# Tuning a minibinder against a DUF1285 domain-containing protein

The target is a DUF1285 domain-containing protein from an Oceanospirillaceae bacterium, and the starting design is a helical minibinder of 94 residues.

Target sequence: MLDDLIKQAQQIPDYPLASWTPEFKGDMDLVVEANGTWIHQGQPIVKTKIMQLFSRLLQRQNSGDYWLMTPVEAFSITVEDLPFTIVSADQTTVDTVAQWQFTSNCGDQICLLSPNQLQVTLDELGQPQPQLLVRDGLWARISRSVFFQLAMACDTVQTKTGPRAILVSAGVKYDFGAI

Starting binder sequence: SRRDREEIMELFREVLELLRSGEVRDREEMDMLISRVISLLAAEPDLRFEVQMLAFFMDDDDDDDDDDLEELSDDVIQLLEIFLDFFERRRRHR

Modelled complex:
Amino acid sequence: MLDDLIKQAQQIPDYPLASWTPEFKGDMDLVVEANGTWIHQGQPIVKTKIMQLFSRLLQRQNSGDYWLMTPVEAFSITVEDLPFTIVSADQTTVDTVAQWQFTSNCGDQICLLSPNQLQVTLDELGQPQPQLLVRDGLWARISRSVFFQLAMACDTVQTKTGPRAILVSAGVKYDFGAI
Amino acid sequence: SRRDREEIMELFREVLELLRSGEVRDREEMDMLISRVISLLAAEPDLRFEVQMLAFFMDDDDDDDDDDLEELSDDVIQLLEIFLDFFERRRRHR
């Protein structure tokens, strides 16, 4: 029935991307800018729901290319930095232990529970550039405002090479780099 | 098929023109238009993701969101433009 079809279709999709063998159809004019803005044919996508829906179709190829995938076709897109951006963070308490939860620009919720979820790289100026695992080889750049929030929550730990910023989440220590 | 793809593209272009012209006057007309588009596409298994994306705009329980018809219309327009890009790129790689 049409009403039941609409109600079922309104659930946020969890697509089985790994089971699809689509035909690659080339590049489409879709750019994920370094700041997290999605640009289609030169026009920004301003509605988060549209970005959220299309982000469910993203897969990173072993080559490092990013594809939007359907069951039958795939298109490469341009990603300037990372496909997601972390736009907010909250510290919560679970059984008296503090942990951090993050929200991406596409609505993904990520709890920081294990070391493999966070990587810190350096930019061309040697500045720390943390990134957070969203899913399946797709990473988010931690935004500048969230980075400052996390830095204020870090402990300063003295080491033989100087002071380092250490973030704690769910009892795990994360090295955010030299101060 | 190629012919069915061209008919779907023409449907999307006709809906875009209707939305851009301001012929849709209230939320109930918008919901009826989106519902009819979904109904026409739902028989095509290759288009289920397009149907699903359109269905997110049929959420009647989201009254706290921007209920401005103009903003909803702009969002649907942008979505349909992306769908047309999918169909045009499929055609270009023949």
């Amino acid at each position: 029935m049409l009403d039941d079809l609409i109600k079922q279709a309104q659930q946020i999709p969890d697509y089985p991307l790994a089971s699809w063998t689509p035909e690659f159809k080339g590049d489409m004019d879709l750019v994920v800018e370094a700041n997290g803005t999605w640009i289609h044919q030169g026009q920004p996508i301003v509605k988060t729901k549209i970005m959220q829906l299309f982000s469910r179709l993203l897969q990173r190829q072993n080559s490092g290319d990013y594809w939007l995938m359907t069951p039958v076709e795939a298109f490469s897109i341009t990603v300037e930095d990372l496909p997601f951006t972390i736009v907010s963070a909250d510290q919560t308490t679970v059984d008296t232990v503090a942990q951090w939860q993050f929200t991406s620009n596409c609505g993904d919720q990520i709890c920081l529970l294990s070391p493999n979820q966070l990587q810190v790289t350096l930019d061309e100026l040697g500045q720390p550039q943390p990134q957070l695992l969203v899913r399946d080889g797709l990473w988010a750049r931690i935004s500048r405002s969230v980075f400052f929030q996390l830095a204020m929550a870090c402990d300063t730990v003295q080491t033989k090479t100087g002071p380092r910023a250490i973030l704690v989440s769910a009892g795990v220590k994360y090295d955010f780099g030299a101060i | 098929s190629r012919r069915d793809r061209e008919e779907i593209m023409e449907l999307f272009r006709e809906v875009l023109e209707l939305l851009r012209s301001g012929e849709v006057r209230d939320r109930e007309e918008m919901d009826m238009l989106i519902s009819r588009v979904i109904s026409l596409l739902a028989a095509e298994p290759d288009l289920r993701f397009e149907v699903q994306m359109l269905a997110f705009f049929m959420d009647d329980d989201d009254d706290d969101d921007d209920d401005d018809l103009e903003e909803l219309s702009d969002d649907v327009i942008q979505l349909l433009e992306i769908f047309l890009d999918f169909f045009e790129r499929r055609r270009r790689h023949r």

The binder meets the target mainly through its third and fourth helices. On helix 3, F49 nestles against target Y15, W20 and P71, while M53, F56 and F57 cover the target helix bearing K49, I50, L53 and F54. From helix 4, L79, I82, F83 and F86 converge on target F54. Polar contacts border this hydrophobic center, including salt bridges from binder R5 to target E73 and from binder D75 to target K47.

Each design below is made from, and compared with, the best one so far, called the working design. All structures and binding effects are computed estimates that would need confirming by experiment.

## E50Y

With E50Y in binder helix 3, the modelled complex seems more tightly bound. The glutamate has no lasting contact with the target, whereas the tyrosine grazes target T70 and E73. Binder F49 and F86 also settle against target T70, although some contacts elsewhere disappear, including the hydrogen bond from binder Q52 to target Y15.

Removing a negative charge near target E73 may ease repulsion, and the ring may help its neighbors pack. E50Y joins the working design.

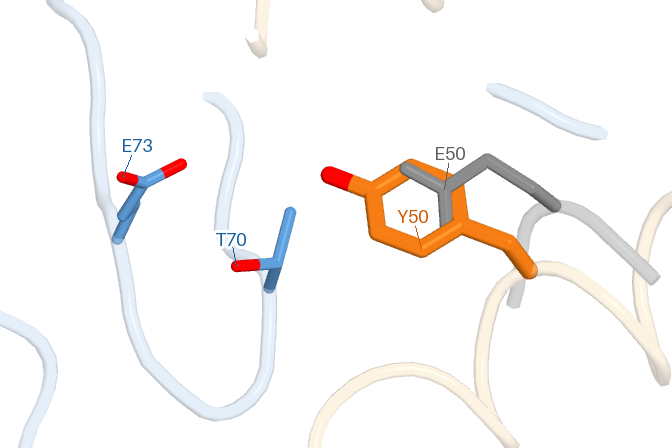
E50Y beside target T70 and E73, with the old side chain in gray, the new one in orange and target residues in blue. These views use one predicted model apiece and draw its polar contacts as dashes; only those that persist from model to model count as bonds in the text.

## R5K

Predicted affinity following R5K in binder helix 1 is maintained relative to the working design. Lysine keeps the positive charge but loses the arginine's salt bridge to target E73. Meanwhile, binder R90 comes to rest against target E73, and binder R89 against target D27 and F75. Either the bridge contributes little or these contacts may compensate for it. The working design keeps R5.

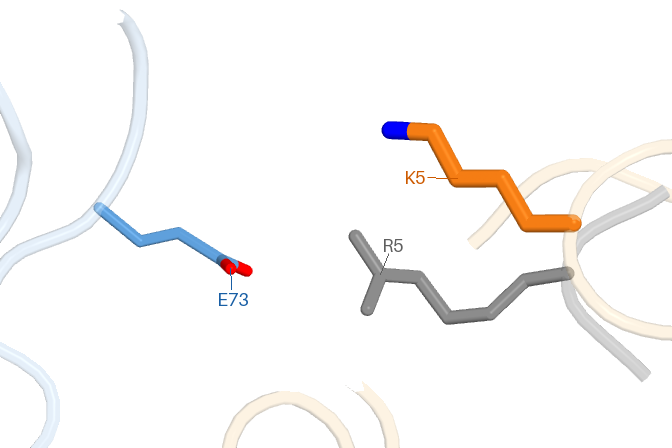
Binder substitution R5K, shown with target E73.

## E81L

If E81L were made in binder helix 4, binding would be expected to stay about the same. Glutamate and leucine both just brush target H40. A hydrophobic side chain generally helps when it becomes buried, and this position seems to offer too little target surface for that. E81 stays.

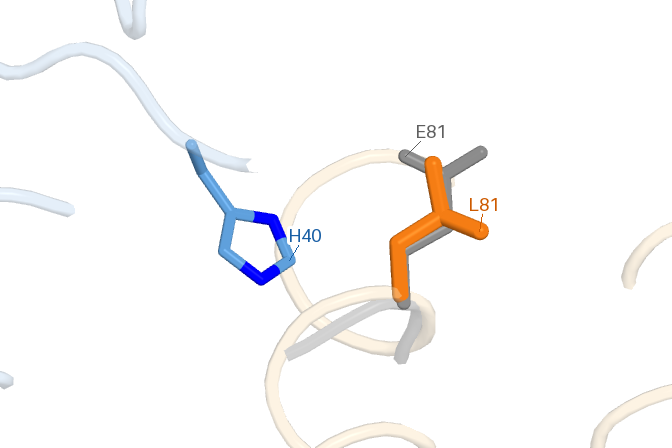
Binder substitution E81L near target H40.

## D65E

With D65E in a binder loop, the complex is predicted to be just as tightly bound. The side chain grows by a methylene group and keeps its charge, but neither version holds on to the target. A hydrogen bond appears between binder D59 and target Q10 without evident benefit, and the substitution is set aside.

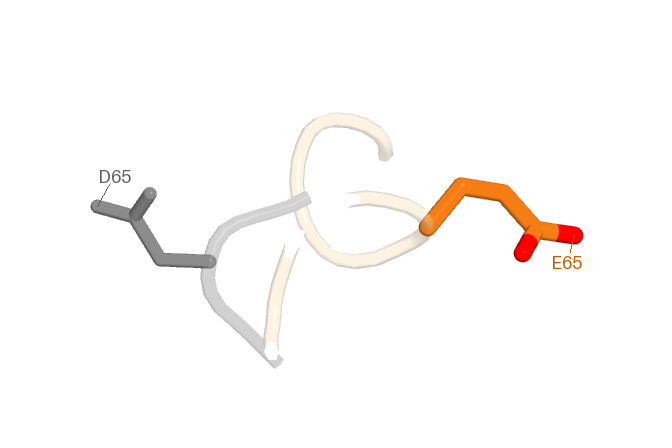
D65E, with the old binder laid onto the new pose and no target residue near enough to draw.

## D65V and E71M

Following D65V and E71M together, computed affinity holds level with the working design. Binder position 65 remains disengaged as valine. On helix 4, E71 gives up a salt bridge with target K47, and methionine finds no steady partner in its place. That bridge appears dispensable, at least in this pairing. Neither substitution is carried forward.

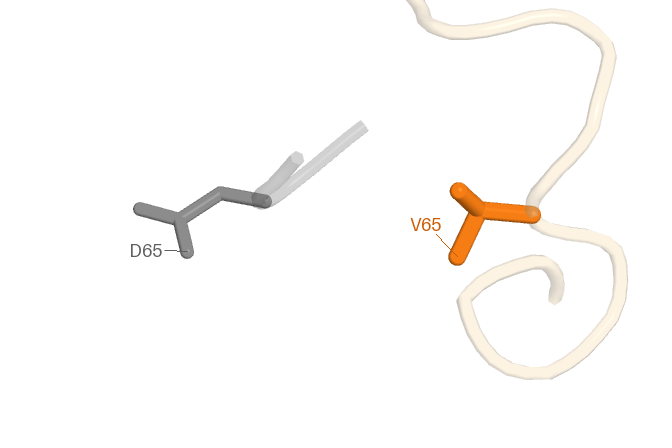
D65V, with the old binder superimposed on the new pose and no target residue within drawing range.

## F49I and E70D

If F49I and E70D were made together, binding would be expected to improve. At binder position 49, isoleucine lies against the same target residues as phenylalanine: Y15, W20, L57, T70 and P71. Position 70, on helix 4, makes no persistent target contact as either acid.

The smaller, branched isoleucine may fit this largely hydrophobic pocket more comfortably, but the unchanged contacts do not explain the gain, and neither substitution is tested alone. Both enter the working design alongside E50Y.

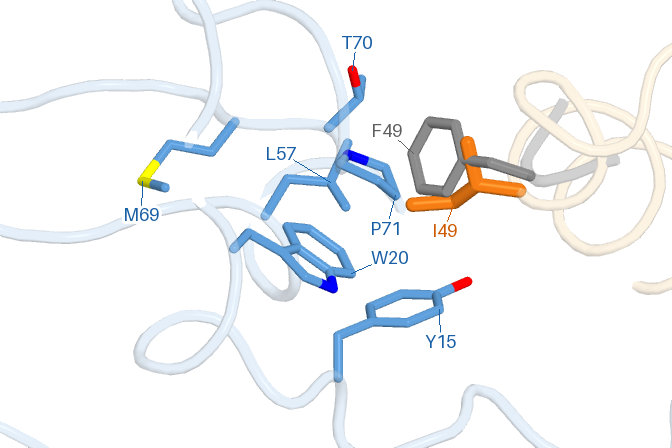
Binder substitution F49I among target Y15, W20, L57, M69, T70 and P71.

## M53K and F57D

With M53K and F57D in binder helix 3, the modelled complex seems far more loosely bound. In the working design, M53 rests on target L53, F54 and L57. Binder F57 lies against target K49, I50 and L53, and its backbone hydrogen-bonds to that lysine.

The altered binder cannot be placed reliably, so its contacts are unknown. A likely cause is the cost of stripping water from charged groups to bury them on a nonpolar surface, although the share of each substitution is unresolved. Both are dropped.

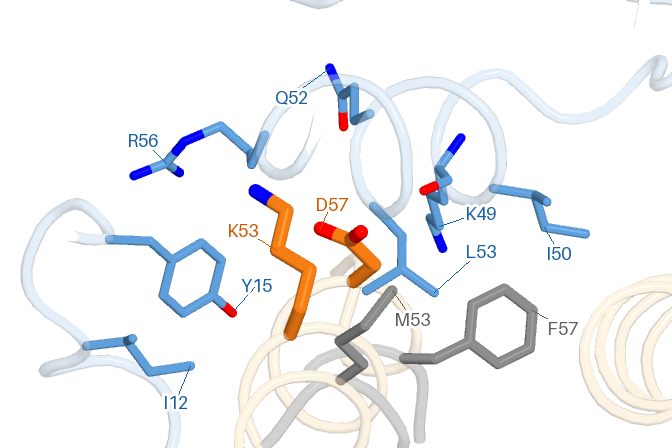
Binder substitutions M53K and F57D with target I12, Y15, K49, I50, Q52, L53 and R56.

## Q52V

Predicted affinity after Q52V in binder helix 3 is essentially that of the working design. The glutamine only skims target A9, P13 and Y15 at this stage. Valine makes firmer contact with target P13, and binder Q78 gains contact with target I50. Proline is a reasonable partner for a small nonpolar side chain, but the exchange seems to be an even one. Q52 is retained.

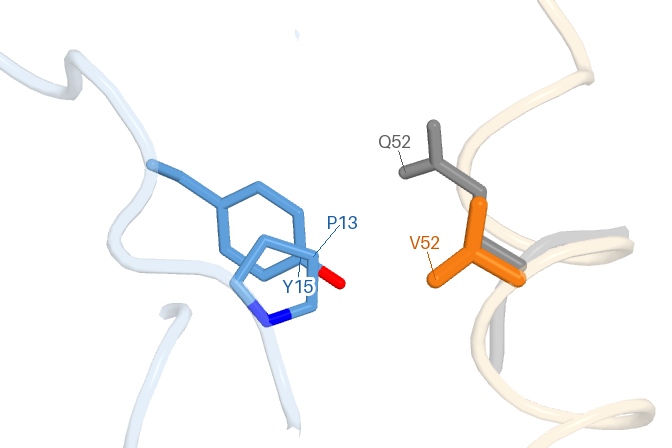
Binder substitution Q52V next to target P13 and Y15.

## Q78Y

If Q78Y were made in binder helix 4, binding would be expected to suffer severely. The glutamine hydrogen-bonds to the backbone of target P44 and leans on target I45. Tyrosine bonds to target H40 instead, while touching target I45 and I50.

The effects spread across the interface. Binder I49 loses target W20, binder F56 loses target Q11, and the backbone bond from binder F57 to target K49 disappears, though binder I38 and Q52 gain contacts. The bulky ring plausibly both removes a backbone anchor and shifts how helix 3 sits. The working design keeps Q78.

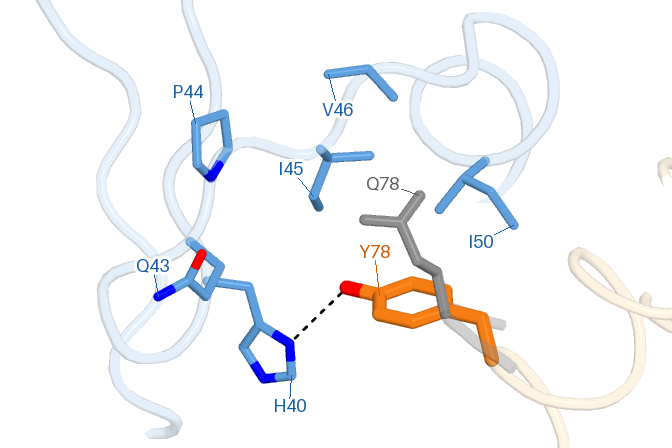
Binder substitution Q78Y with target H40, Q43, P44, I45, V46 and I50.

## R89Y

With R89Y in binder helix 4, the complex seems just as tightly bound in the prediction. Although R89 reaches target D27, M28 and F75 in the starting model, in the working design it merely grazes target K25, as does tyrosine. The ring apparently finds little to cover at this edge, and it is not adopted.

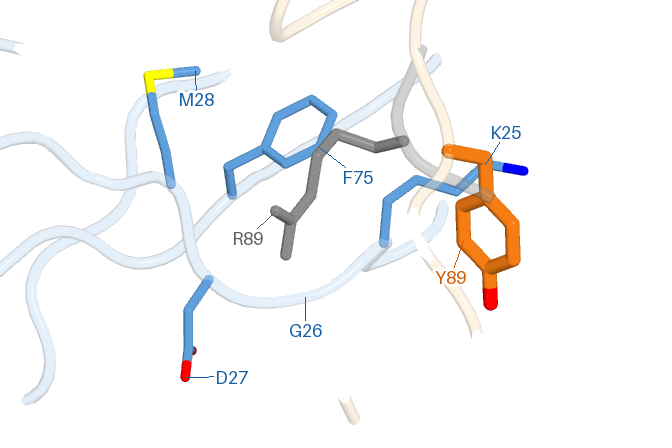
Binder substitution R89Y with target K25, G26, D27, M28 and F75.

## F86M

Computed affinity following F86M in binder helix 4 increases over the working design. Phenylalanine contacts target M28, F54, L68, T70 and F75. Methionine keeps only M28 and F75 of these, while neighboring binder D85 moves against target H40.

Touching more residues is therefore no guarantee of a better fit. The flexible methionine may let the helix settle more easily than the rigid ring does, though the contacts alone cannot establish this. F86M is carried forward.

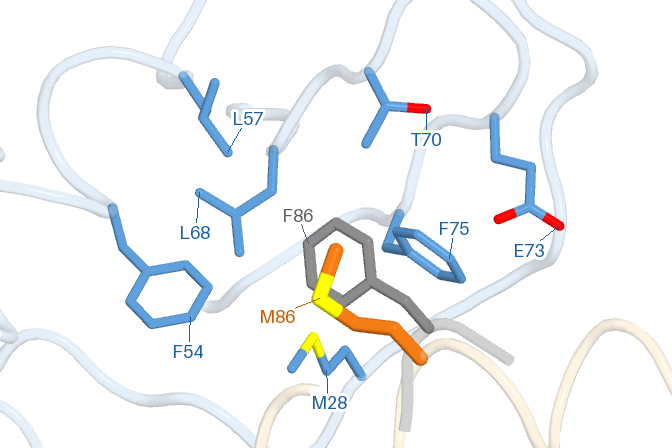
Binder substitution F86M among target M28, F54, L57, L68, T70, E73 and F75.

## F83Y and M86L

If F83Y and M86L were made in binder helix 4, predicted binding would be heavily compromised. The local partners stay the same: target F54 for position 83, and target M28 and F75 for position 86. Farther away, binder D31 parts from target L2, and the backbone of binder D59 loses its hydrogen bond to target K49.

Tyrosine may bury an unsatisfied hydroxyl, or branched leucine may fit less readily than methionine. The contacts do not settle which matters, and the working design keeps F83 and M86.

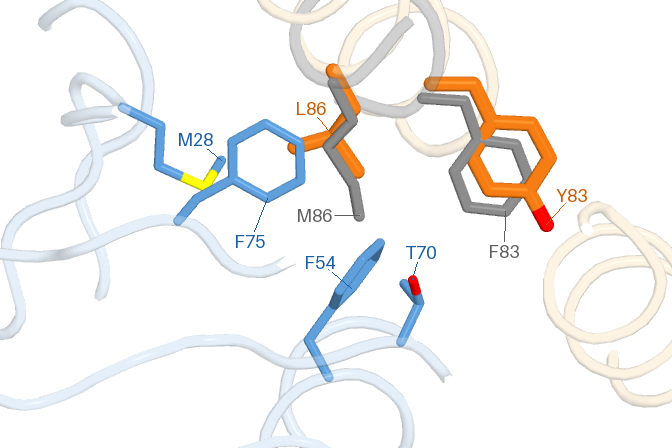
Binder substitutions M86L and F83Y with target M28, F54, T70 and F75.

## L47A and D63E

With L47A and D63E, the modelled complex seems about as tightly bound as before. One substitution trims a hydrophobic side chain and the other lengthens an acidic one. Both lie in binder loops and lack stable target contacts before and after, which is consistent with the neutral result. Neither is kept.

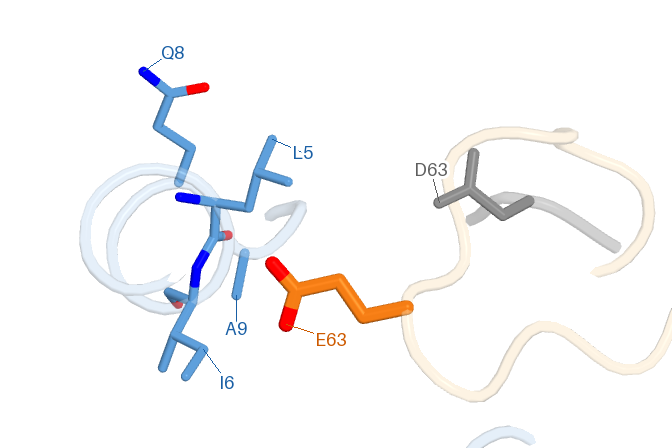
D63E, with the old binder laid onto the new pose and target L5, I6, Q8 and A9 drawn.

## L79R

Predicted affinity following L79R in binder helix 4 falls far below that of the working design. The leucine belongs to the hydrophobic cluster around target F54. With arginine, no trustworthy bound arrangement emerges, so new contacts cannot be described. A long, charged side chain probably cannot be accommodated in that cluster. L79 stays.

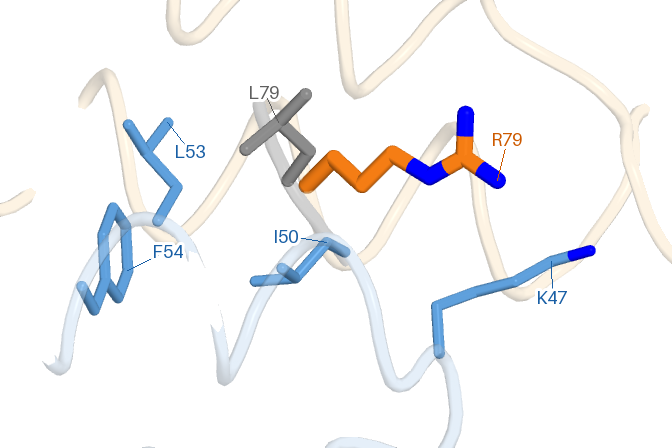
Binder substitution L79R with target K47, I50, L53 and F54.

## R90I

If R90I were made in binder helix 4, binding would be expected to remain much as it is. Arginine lightly touches target K25 and E73, whereas isoleucine sits against target E73 and F75. Elsewhere, binder A55 loses contact with target L5, which may offset the local gain. The substitution is not retained.

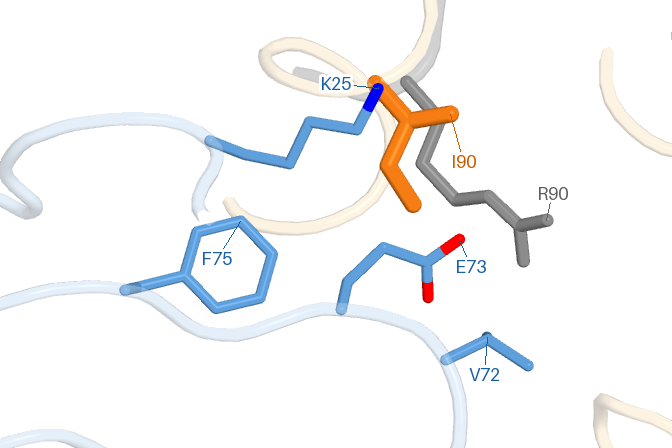
Binder substitution R90I with target K25, V72, E73 and F75.

## The final design: F49I, E50Y, E70D and F86M

The best design overall carries these four substitutions. It is predicted to bind far better than the starting design, and its interface is modelled with confidence.

Final binder sequence: SRRDREEIMELFREVLELLRSGEVRDREEMDMLISRVISLLAAEPDLRIYVQMLAFFMDDDDDDDDDDLDELSDDVIQLLEIFLDMFERRRRHR

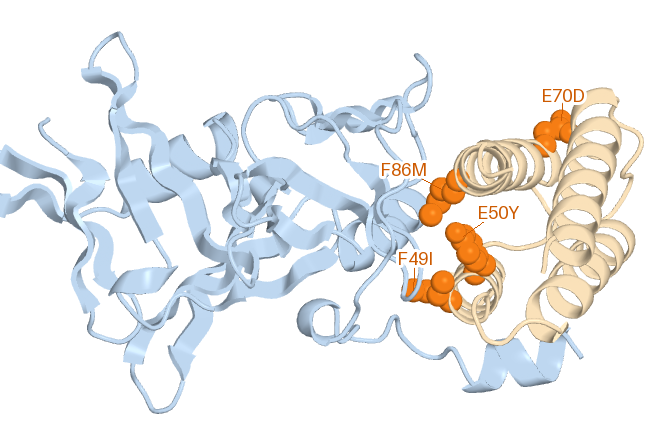
The whole final complex, with the target in pale blue, the binder in pale orange and side chains that differ from the start as orange spheres.

## What this target wants from a binder

The predictions favor a hydrophobic center, with binder M53, F57, L79, I82 and F83 covering the target surface around I50, L53 and F54. On its flanks they favor moderately sized nonpolar side chains: methionine at binder position 86 against target M28 and F75, and isoleucine at 49, tested only with E70D, against target Y15 and W20. They also prefer tyrosine to glutamate at binder position 50, near target E73, and glutamine to tyrosine at 78, where it bonds to the backbone of target P44 and V46 in the final model.

At the rim, binder D62 pairs with target K49, and binder D64 and D75 with target K47, although these bridges are not tested directly. The loop and edge substitutions tried at binder positions such as 5, 65, 81, 89 and 90 make little predicted difference. The changes to avoid, according to the predictions, are charges in the hydrophobic center (L79R, or M53K with F57D), a bulky ring in place of Q78, and the pairing of F83Y with M86L.